Interviewer: The target is a ribosomal L7Ae/L30e/S12e/Gadd45 family protein from Candidatus Naiadarchaeales: MAKKEIGIDLEIRKAMKAKKIVFGKKQTEKALKQGKAKTIILSKACYYKDLVNSYAKLSGAEVVNYDGGPFKLATTCERKHAVNSITILK

The starting nanobody, numbered sequentially, is: QVQLVESGGGLVQAGDSLRLSCAASGRTIILVLGGWFRQAPGKERERVASIWVDVGVTDYADSVKGRFTISRDNAKRTLYLQMNTLKPEDTAVYYCAALDIEFGPYWGQGTQVTVSS

Modelled complex:
Amino acid sequence: MAKKEIGIDLEIRKAMKAKKIVFGKKQTEKALKQGKAKTIILSKACYYKDLVNSYAKLSGAEVVNYDGGPFKLATTCERKHAVNSITILK
Amino acid sequence: QVQLVESGGGLVQAGDSLRLSCAASGRTIILVLGGWFRQAPGKERERVASIWVDVGVTDYADSVKGRFTISRDNAKRTLYLQMNTLKPEDTAVYYCAALDIEFGPYWGQGTQVTVSS
């Protein structure tokens, strides 16, 4: 039973309804510097994942690796274009 | 090329203070994010503290909150870790880390801190 997968999709949908979600590399960096980043979610093909993992390792922020590519993550986020990463805000 | 060099480690007794320094050499600007990590014998490396260099926002591991303070001197491109009320559990090799916009992280070679009872 993949409880992690079910839980993260629910967290994403909650954040979308609350308008507590931002997309992409630049918005992740901004949220981290402002202390507003709760959870960073990386798609399998996120080309900047090493950078985000470094930010998280040094700053202590939480990172979740999404079990899906950018199009699967985009579908969960109700977006037409590929989504490499999202950041759930505090 | 960037080299990070830690200094200030040593042997002290429980309750003592130490100040660690981490200096960057070379022509690289430090940086977006600085941090201190430690590794005790037989344990994995753990994060101790971090600082966003430009805005000064800090974060600490629970085990060191209230005892350790991370800071920086941007003019000298130096990170510091003030360690107060040291405990034997703080014994470890301490590493500094720094991340610039495009590259990294860069790691120092480590400085030993040993706290005896």
């Amino acid at each position: 039973m993949a409880k992690k997968e079910i839980g993260i999709d629910l967290e994403i949908r909650k954040a979308m309804k609350a308008k507590k979600i931002v997309f992409g590399k630049k918005q992740t960096e901004k949220a981290l510097k402002q202390g507003k980043a709760k959870t960073i979610i990386l798609s399998k093909a996120c080309y900047y994942k090493d950078l985000v993992n470094s930010y998280a390792k040094l700053s202590g922020a939480e990172v979740v690796n999404y079990d899906g590519g950018p199009f699967k993550l985009a579908t969960t986020c109700e977006r037409k274009h590929a989504v490499n990463s999202i950041t759930i805000l505090k | 090329q960037v080299q990070l060099v830690e200094s200030g480690g040593g042997l002290v007794q429980a309750g003592d203070s130490l100040r660690l320094s981490c200096a960057a050499s070379g022509r690289t600007i430090i940086l977006v994010l600085g941090g201190w990590f430690r590794q005790a014998p037989g344990k994995e490396r753990e994060r101790v503290a971090s600082i966003w260099v430009d805005v000064g926002v800090t974060d600490y591991a629970d085990s060191v909150k209230g005892r350790f303070t991370i800071s920086r001197d941007n003019a000298k491109r130096t990170l510091y870790l003030q360690m107060n009320t040291l405990k034997p559990e703080d014994t470890a090799v301490y590493y500094c880390a720094a991340l610039d916009i495009e590259f990294g992280p860069y790691w120092g070679q480590g400085t030993q801190v040993t706290v005896s009872s």

Designer: Every structure and outcome here is computed, with nothing measured in a lab.

Interviewer: What does S50A in CDR2 with L99I in CDR3 do?

Designer: It is predicted to impair binding. The binder's S50 hydrogen-bonds to the target's L58 backbone, and L99 rests against target S54 and Y55. Alanine lacks the hydroxyl and isoleucine branches earlier, so either could matter. No reliable pose emerges, and the starting design stays.

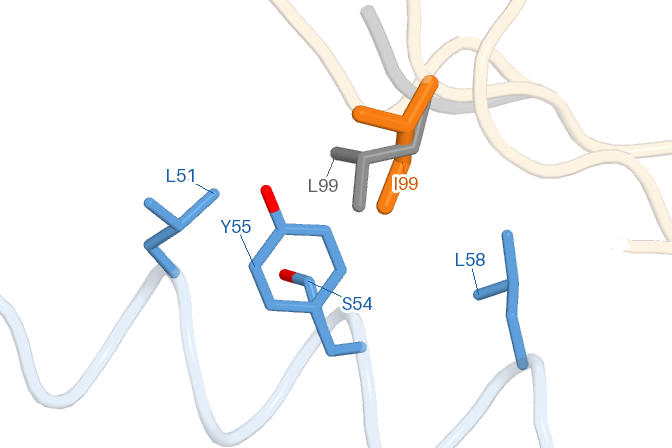
L99I overlaid on the starting pose near target L51, S54, Y55 and L58, with the old side chain gray, the new orange and the target blue. Throughout, dashed lines are the polar contacts of just the one model drawn; the discussion ignores those that don't recur across predictions.

Interviewer: And V55T in CDR2 with F103R in CDR3?

Designer: This variant is predicted to improve binding and becomes the current lead. Binder V55 only grazes target K33, whereas threonine, similar in size but polar, packs against it and hydrogen-bonds to its backbone. Binder W52 gains a hydrogen bond to the target's L32 backbone, and V57 meets target Q34. Position 103 makes no lasting contact either way, which points to threonine without isolating it.

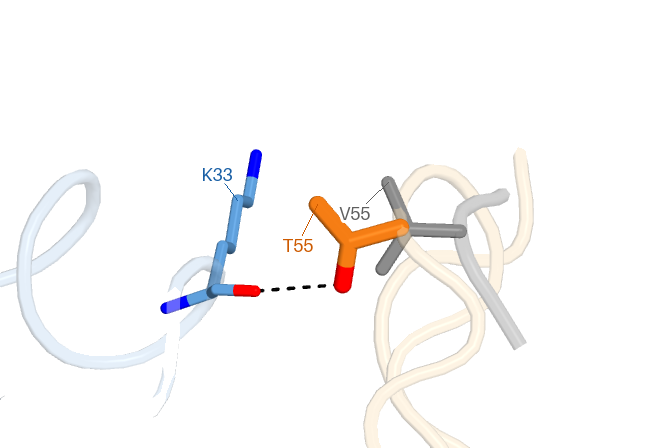
V55T beside target K33.

Interviewer: What about W52F and D54E, both in CDR2?

Designer: Predicted binding is essentially unchanged, so the lead stays. The binder's smaller ring leaves target L32, K33 and Y55 for Q34 and G35, keeping S59. Glutamate trades aspartate's salt bridge with target K33 for a hydrogen bond to Q34. The new contacts may offset the lost ones.

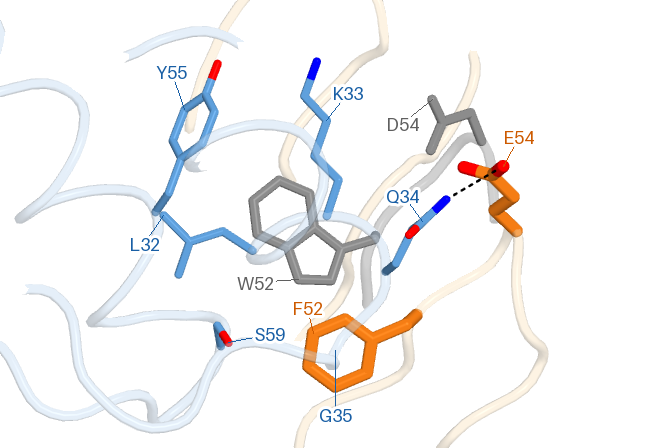
W52F and D54E with target L32, K33, Q34, G35, Y55 and S59.

Interviewer: P105T, in CDR3?

Designer: Predicted binding improves, and the substitution joins the lead. The binder's proline lies against target L58, while threonine only brushes S54 and L58. Contacts don't explain the gain; a less constrained loop might.

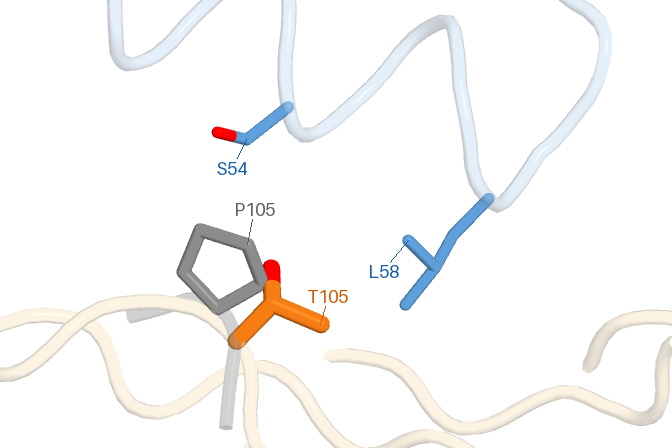
P105T near target S54 and L58.

Interviewer: What do W52F and D54E do on this lead?

Designer: Here they are predicted to impair binding severely. Both shift toward target Q34 again, but now binder T55 loses all contact with target K33, and V57 leaves Q34. The effect of this pair apparently depends on the surrounding sequence.

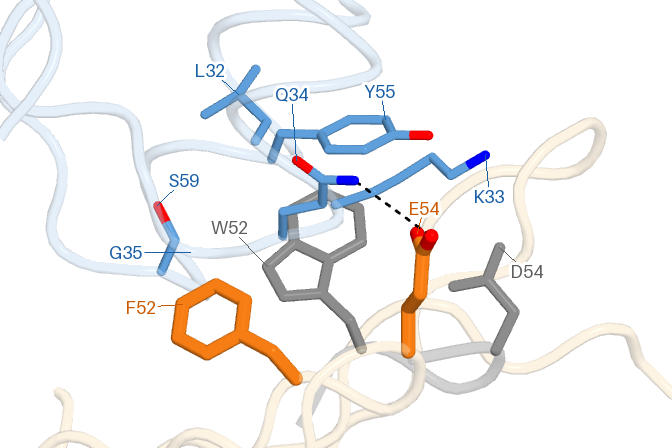
W52F and D54E among target L32, K33, Q34, G35, Y55 and S59.

Interviewer: And D54E alone?

Designer: It makes no appreciable difference to predicted binding and isn't kept. The binder's longer acid preserves the salt bridge with target K33, so this substitution alone doesn't account for the pair's loss.

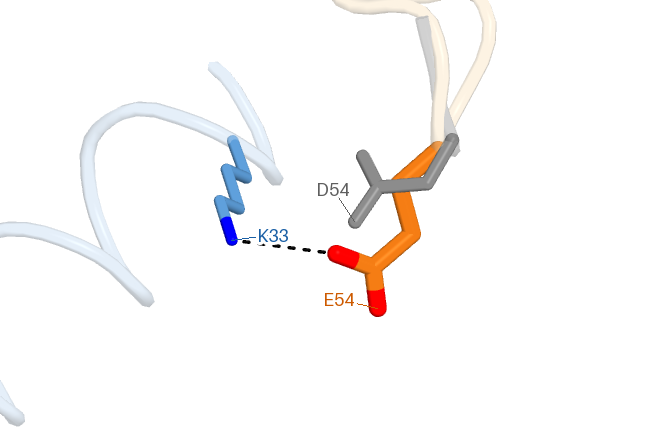
D54E beside target K33.

Interviewer: W52E, with I101N in CDR3?

Designer: The variant is predicted to impair binding greatly, and its pose is uncertain. Binder W52 covers target L32, K33, Y55 and S59, while I101 has no stable contact. Putting a charge in place of that broad ring is the likelier cause.

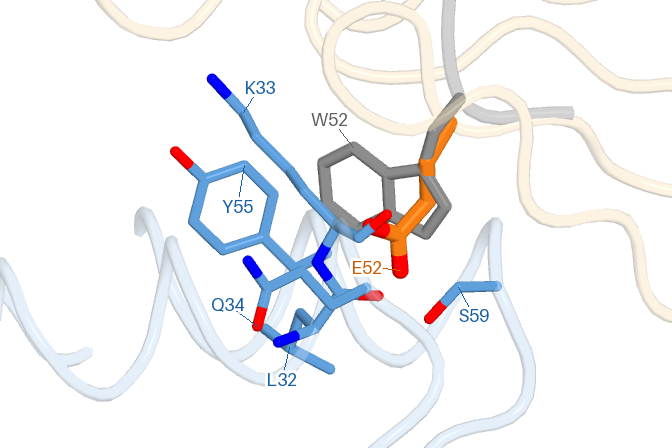
W52E overlaid on the lead's pose near target L32, K33, Q34, Y55 and S59.

Interviewer: How about W52Q with V57R, also in CDR2?

Designer: Predicted binding falls sharply, with no dependable pose. Glutamine removes the binder's aromatic surface, and arginine puts a long, charged chain where valine meets target Q34. Either could be responsible.

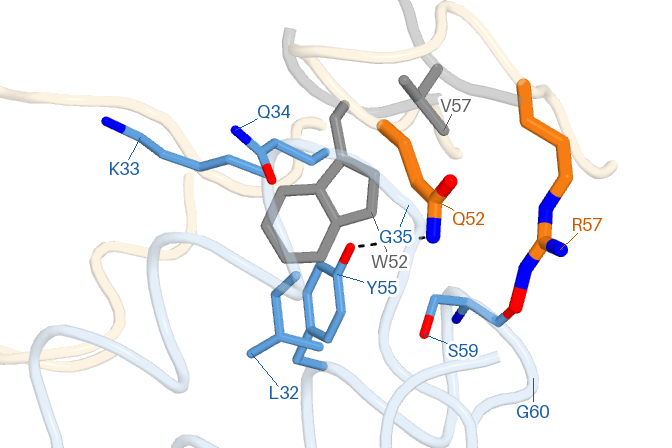
W52Q and V57R with target L32, K33, Q34, Y55 and S59.

Interviewer: L33Q in CDR1, together with S50L?

Designer: These are predicted to impair binding badly, leaving the placement unclear. Binder L33 sits against target Y55, L58 and S59, where a polar amide probably fits poorly. Leucine at binder position 50 adds bulk and cannot replace serine's hydrogen bond.

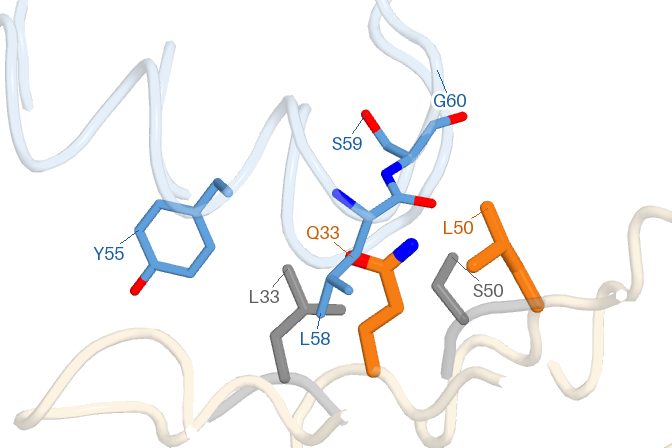
L33Q and S50L near target Y55, L58, S59 and G60.

Interviewer: L33Y with L99M?

Designer: A large loss of binding is predicted, without a trustworthy pose. Both binder leucines touch target Y55. A bulkier ring and a more flexible chain may spoil that fit, suggesting that shape matters as well as hydrophobicity.

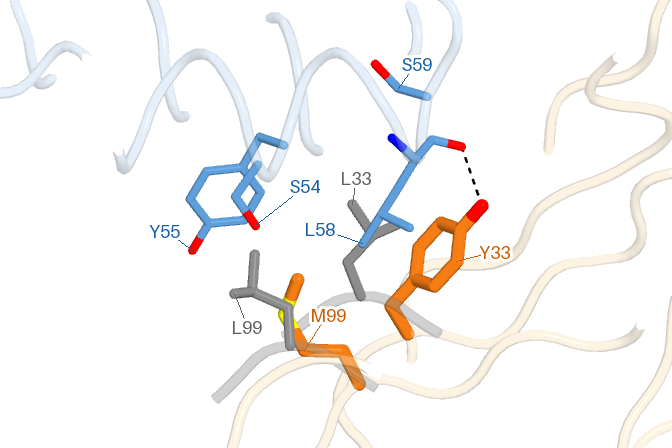
L33Y and L99M near target S54, Y55, L58 and S59.

Interviewer: What does V57R do by itself?

Designer: It is predicted to impair binding strongly. The binder's arginine reaches target Q34 and G35 but comes close to target K90, another positive charge. Binder W52 loses its backbone hydrogen bond, and T55 lets go of target K33. Repulsion or crowding may displace CDR2.

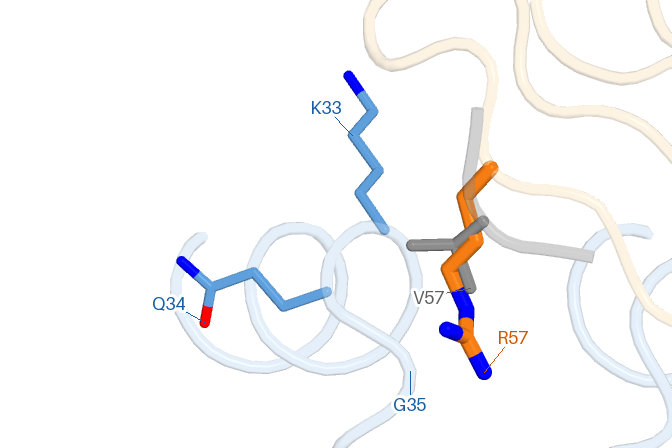
V57R near target K33, Q34 and G35.

Interviewer: L33I with W52M?

Designer: Predicted binding drops steeply, and no convincing pose forms. Both binder positions stay hydrophobic, but altered branching and a missing ring may fit less well around target Y55 and S59. Their effects can't be separated.

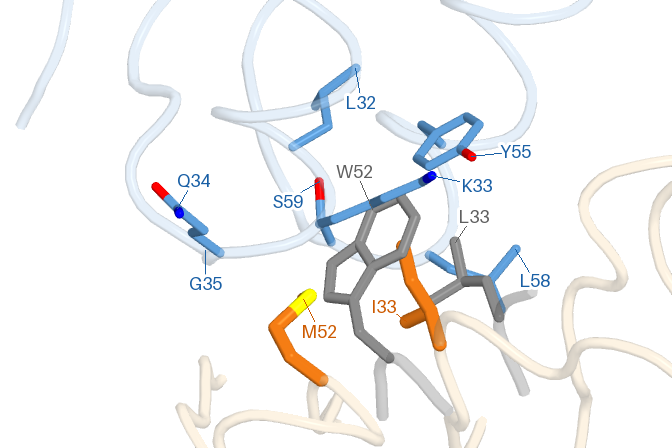
W52M and L33I with target L32, K33, Y55, L58 and S59.

Interviewer: D54Q with T105V?

Designer: This pair is predicted to impair binding. The binder's neutral glutamine gives up the salt bridge with target K33. Valine packs against target S54 and L58, but binder W52 loses its packing on L32 and K33, touching G35 and hydrogen-bonding to Y55 instead. Those losses may outweigh the additions.

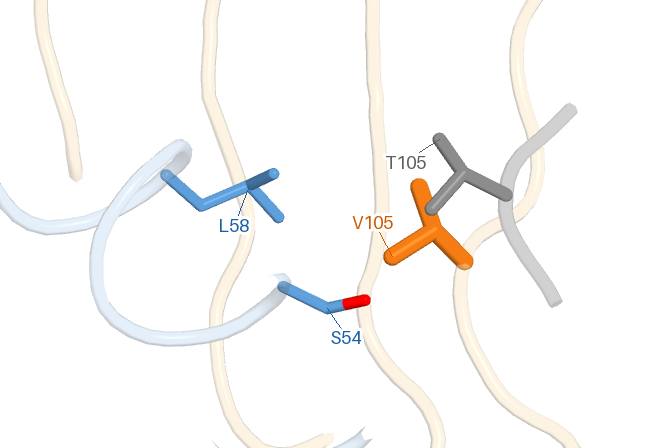
T105V near target S54 and L58.

Interviewer: D54P with D59E, both in CDR2?

Designer: The prediction is much weaker binding, with the pose unresolved. Proline removes the binder's salt bridge and restricts the loop's backbone. Binder D59 only skims target S59, so proline seems the likelier cause, though it isn't tested alone.

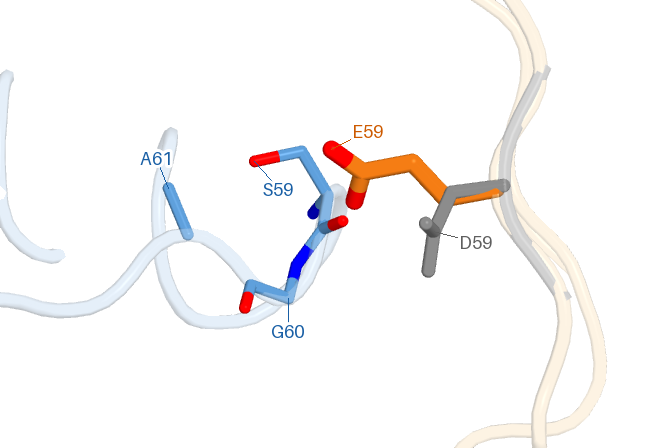
D59E overlaid on the lead's pose near target S59, G60 and A61.

Interviewer: V32Y in CDR1, with I101M?

Designer: They are predicted to impair binding. The binder's tyrosine presses on target K33 and Y55, which valine hardly reaches, and methionine lightly touches target E29 and L51. These added contacts don't explain the decline.

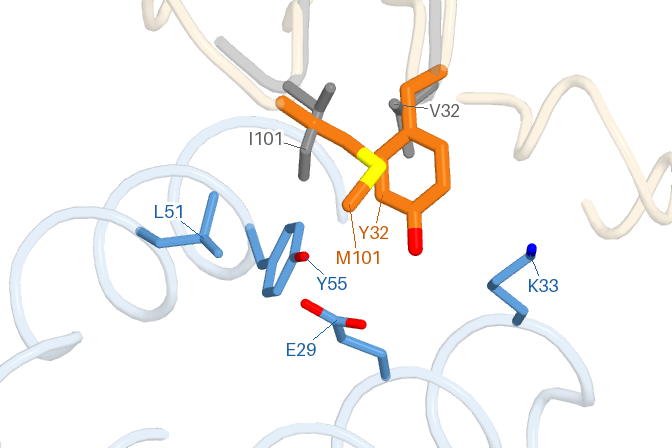
V32Y and I101M with target E29, K33, L51 and Y55.

Interviewer: I30S in CDR1, with W52F?

Designer: Together they are predicted to improve binding, giving a new lead. Phenylalanine loses tryptophan's hydrogen bond but, now alongside binder D54, keeps its place on target L32, K33, Y55 and S59. Binder V32 and I101 close onto target Y55, while L33 leaves S59. The smaller ring may let the loops settle closer. Position 30 has no lasting contact before or after, but serine could help indirectly.

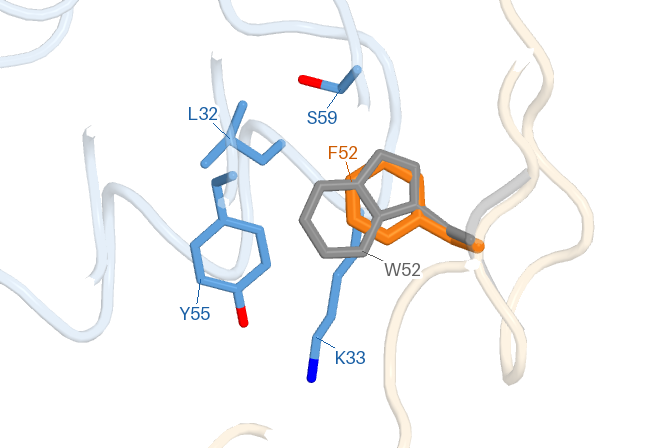
W52F with target L32, K33, Y55 and S59.

Interviewer: V53A in CDR2, with D54E?

Designer: The variant is predicted to impair binding heavily and has no reliable pose. In the current lead, neither binder residue holds a stable target contact, so lost contacts offer no explanation. A change in loop shape is possible.

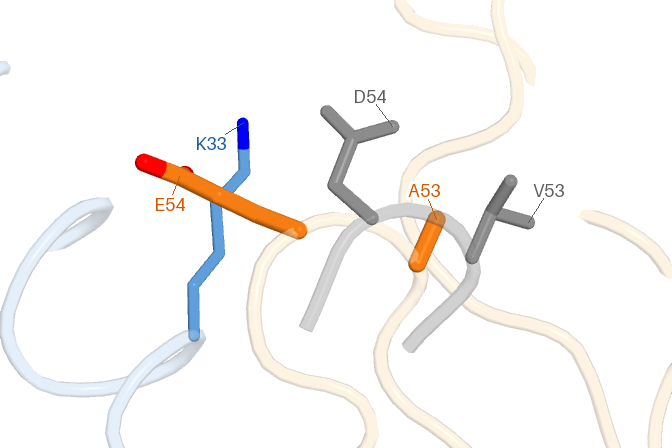
D54E and V53A overlaid on the lead's pose near target K33.

Interviewer: Which design comes out best?

Designer: The one carrying I30S, W52F, V55T, F103R and P105T. Its interface is modelled with confidence, and it is predicted to bind far better than the start: QVQLVESGGGLVQAGDSLRLSCAASGRTISLVLGGWFRQAPGKERERVASIFVDTGVTDYADSVKGRFTISRDNAKRTLYLQMNTLKPEDTAVYYCAALDIERGTYWGQGTQVTVSS

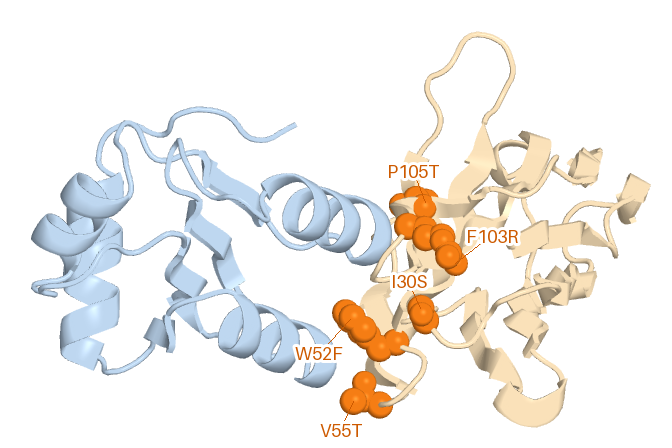
The final complex, with the target pale blue, the binder pale orange and substituted side chains as orange spheres.

Interviewer: What does this target want from a binder?

Designer: The predictions favor close, mostly hydrophobic packing around the target's helical Y55 and L58. Binder V32, L33, L99 and I101 gather at Y55, while framework F37, R47 and W107 cover the target from K57 to G60. They favor an aromatic ring at binder position 52 and small hydroxyl side chains at 50 and 55, hydrogen-bonding to the target's L58 and K33 backbones. Valine suits binder position 57, and threonine does better than proline at 105. Aspartate is the safer choice at 54, although its salt bridge is absent from the final model.

They disfavor arginine at binder position 57, near target K90. Variants that remove the ring at 52 or replace S50, L33 or L99 also fare poorly, though each carries a second substitution that may share the blame.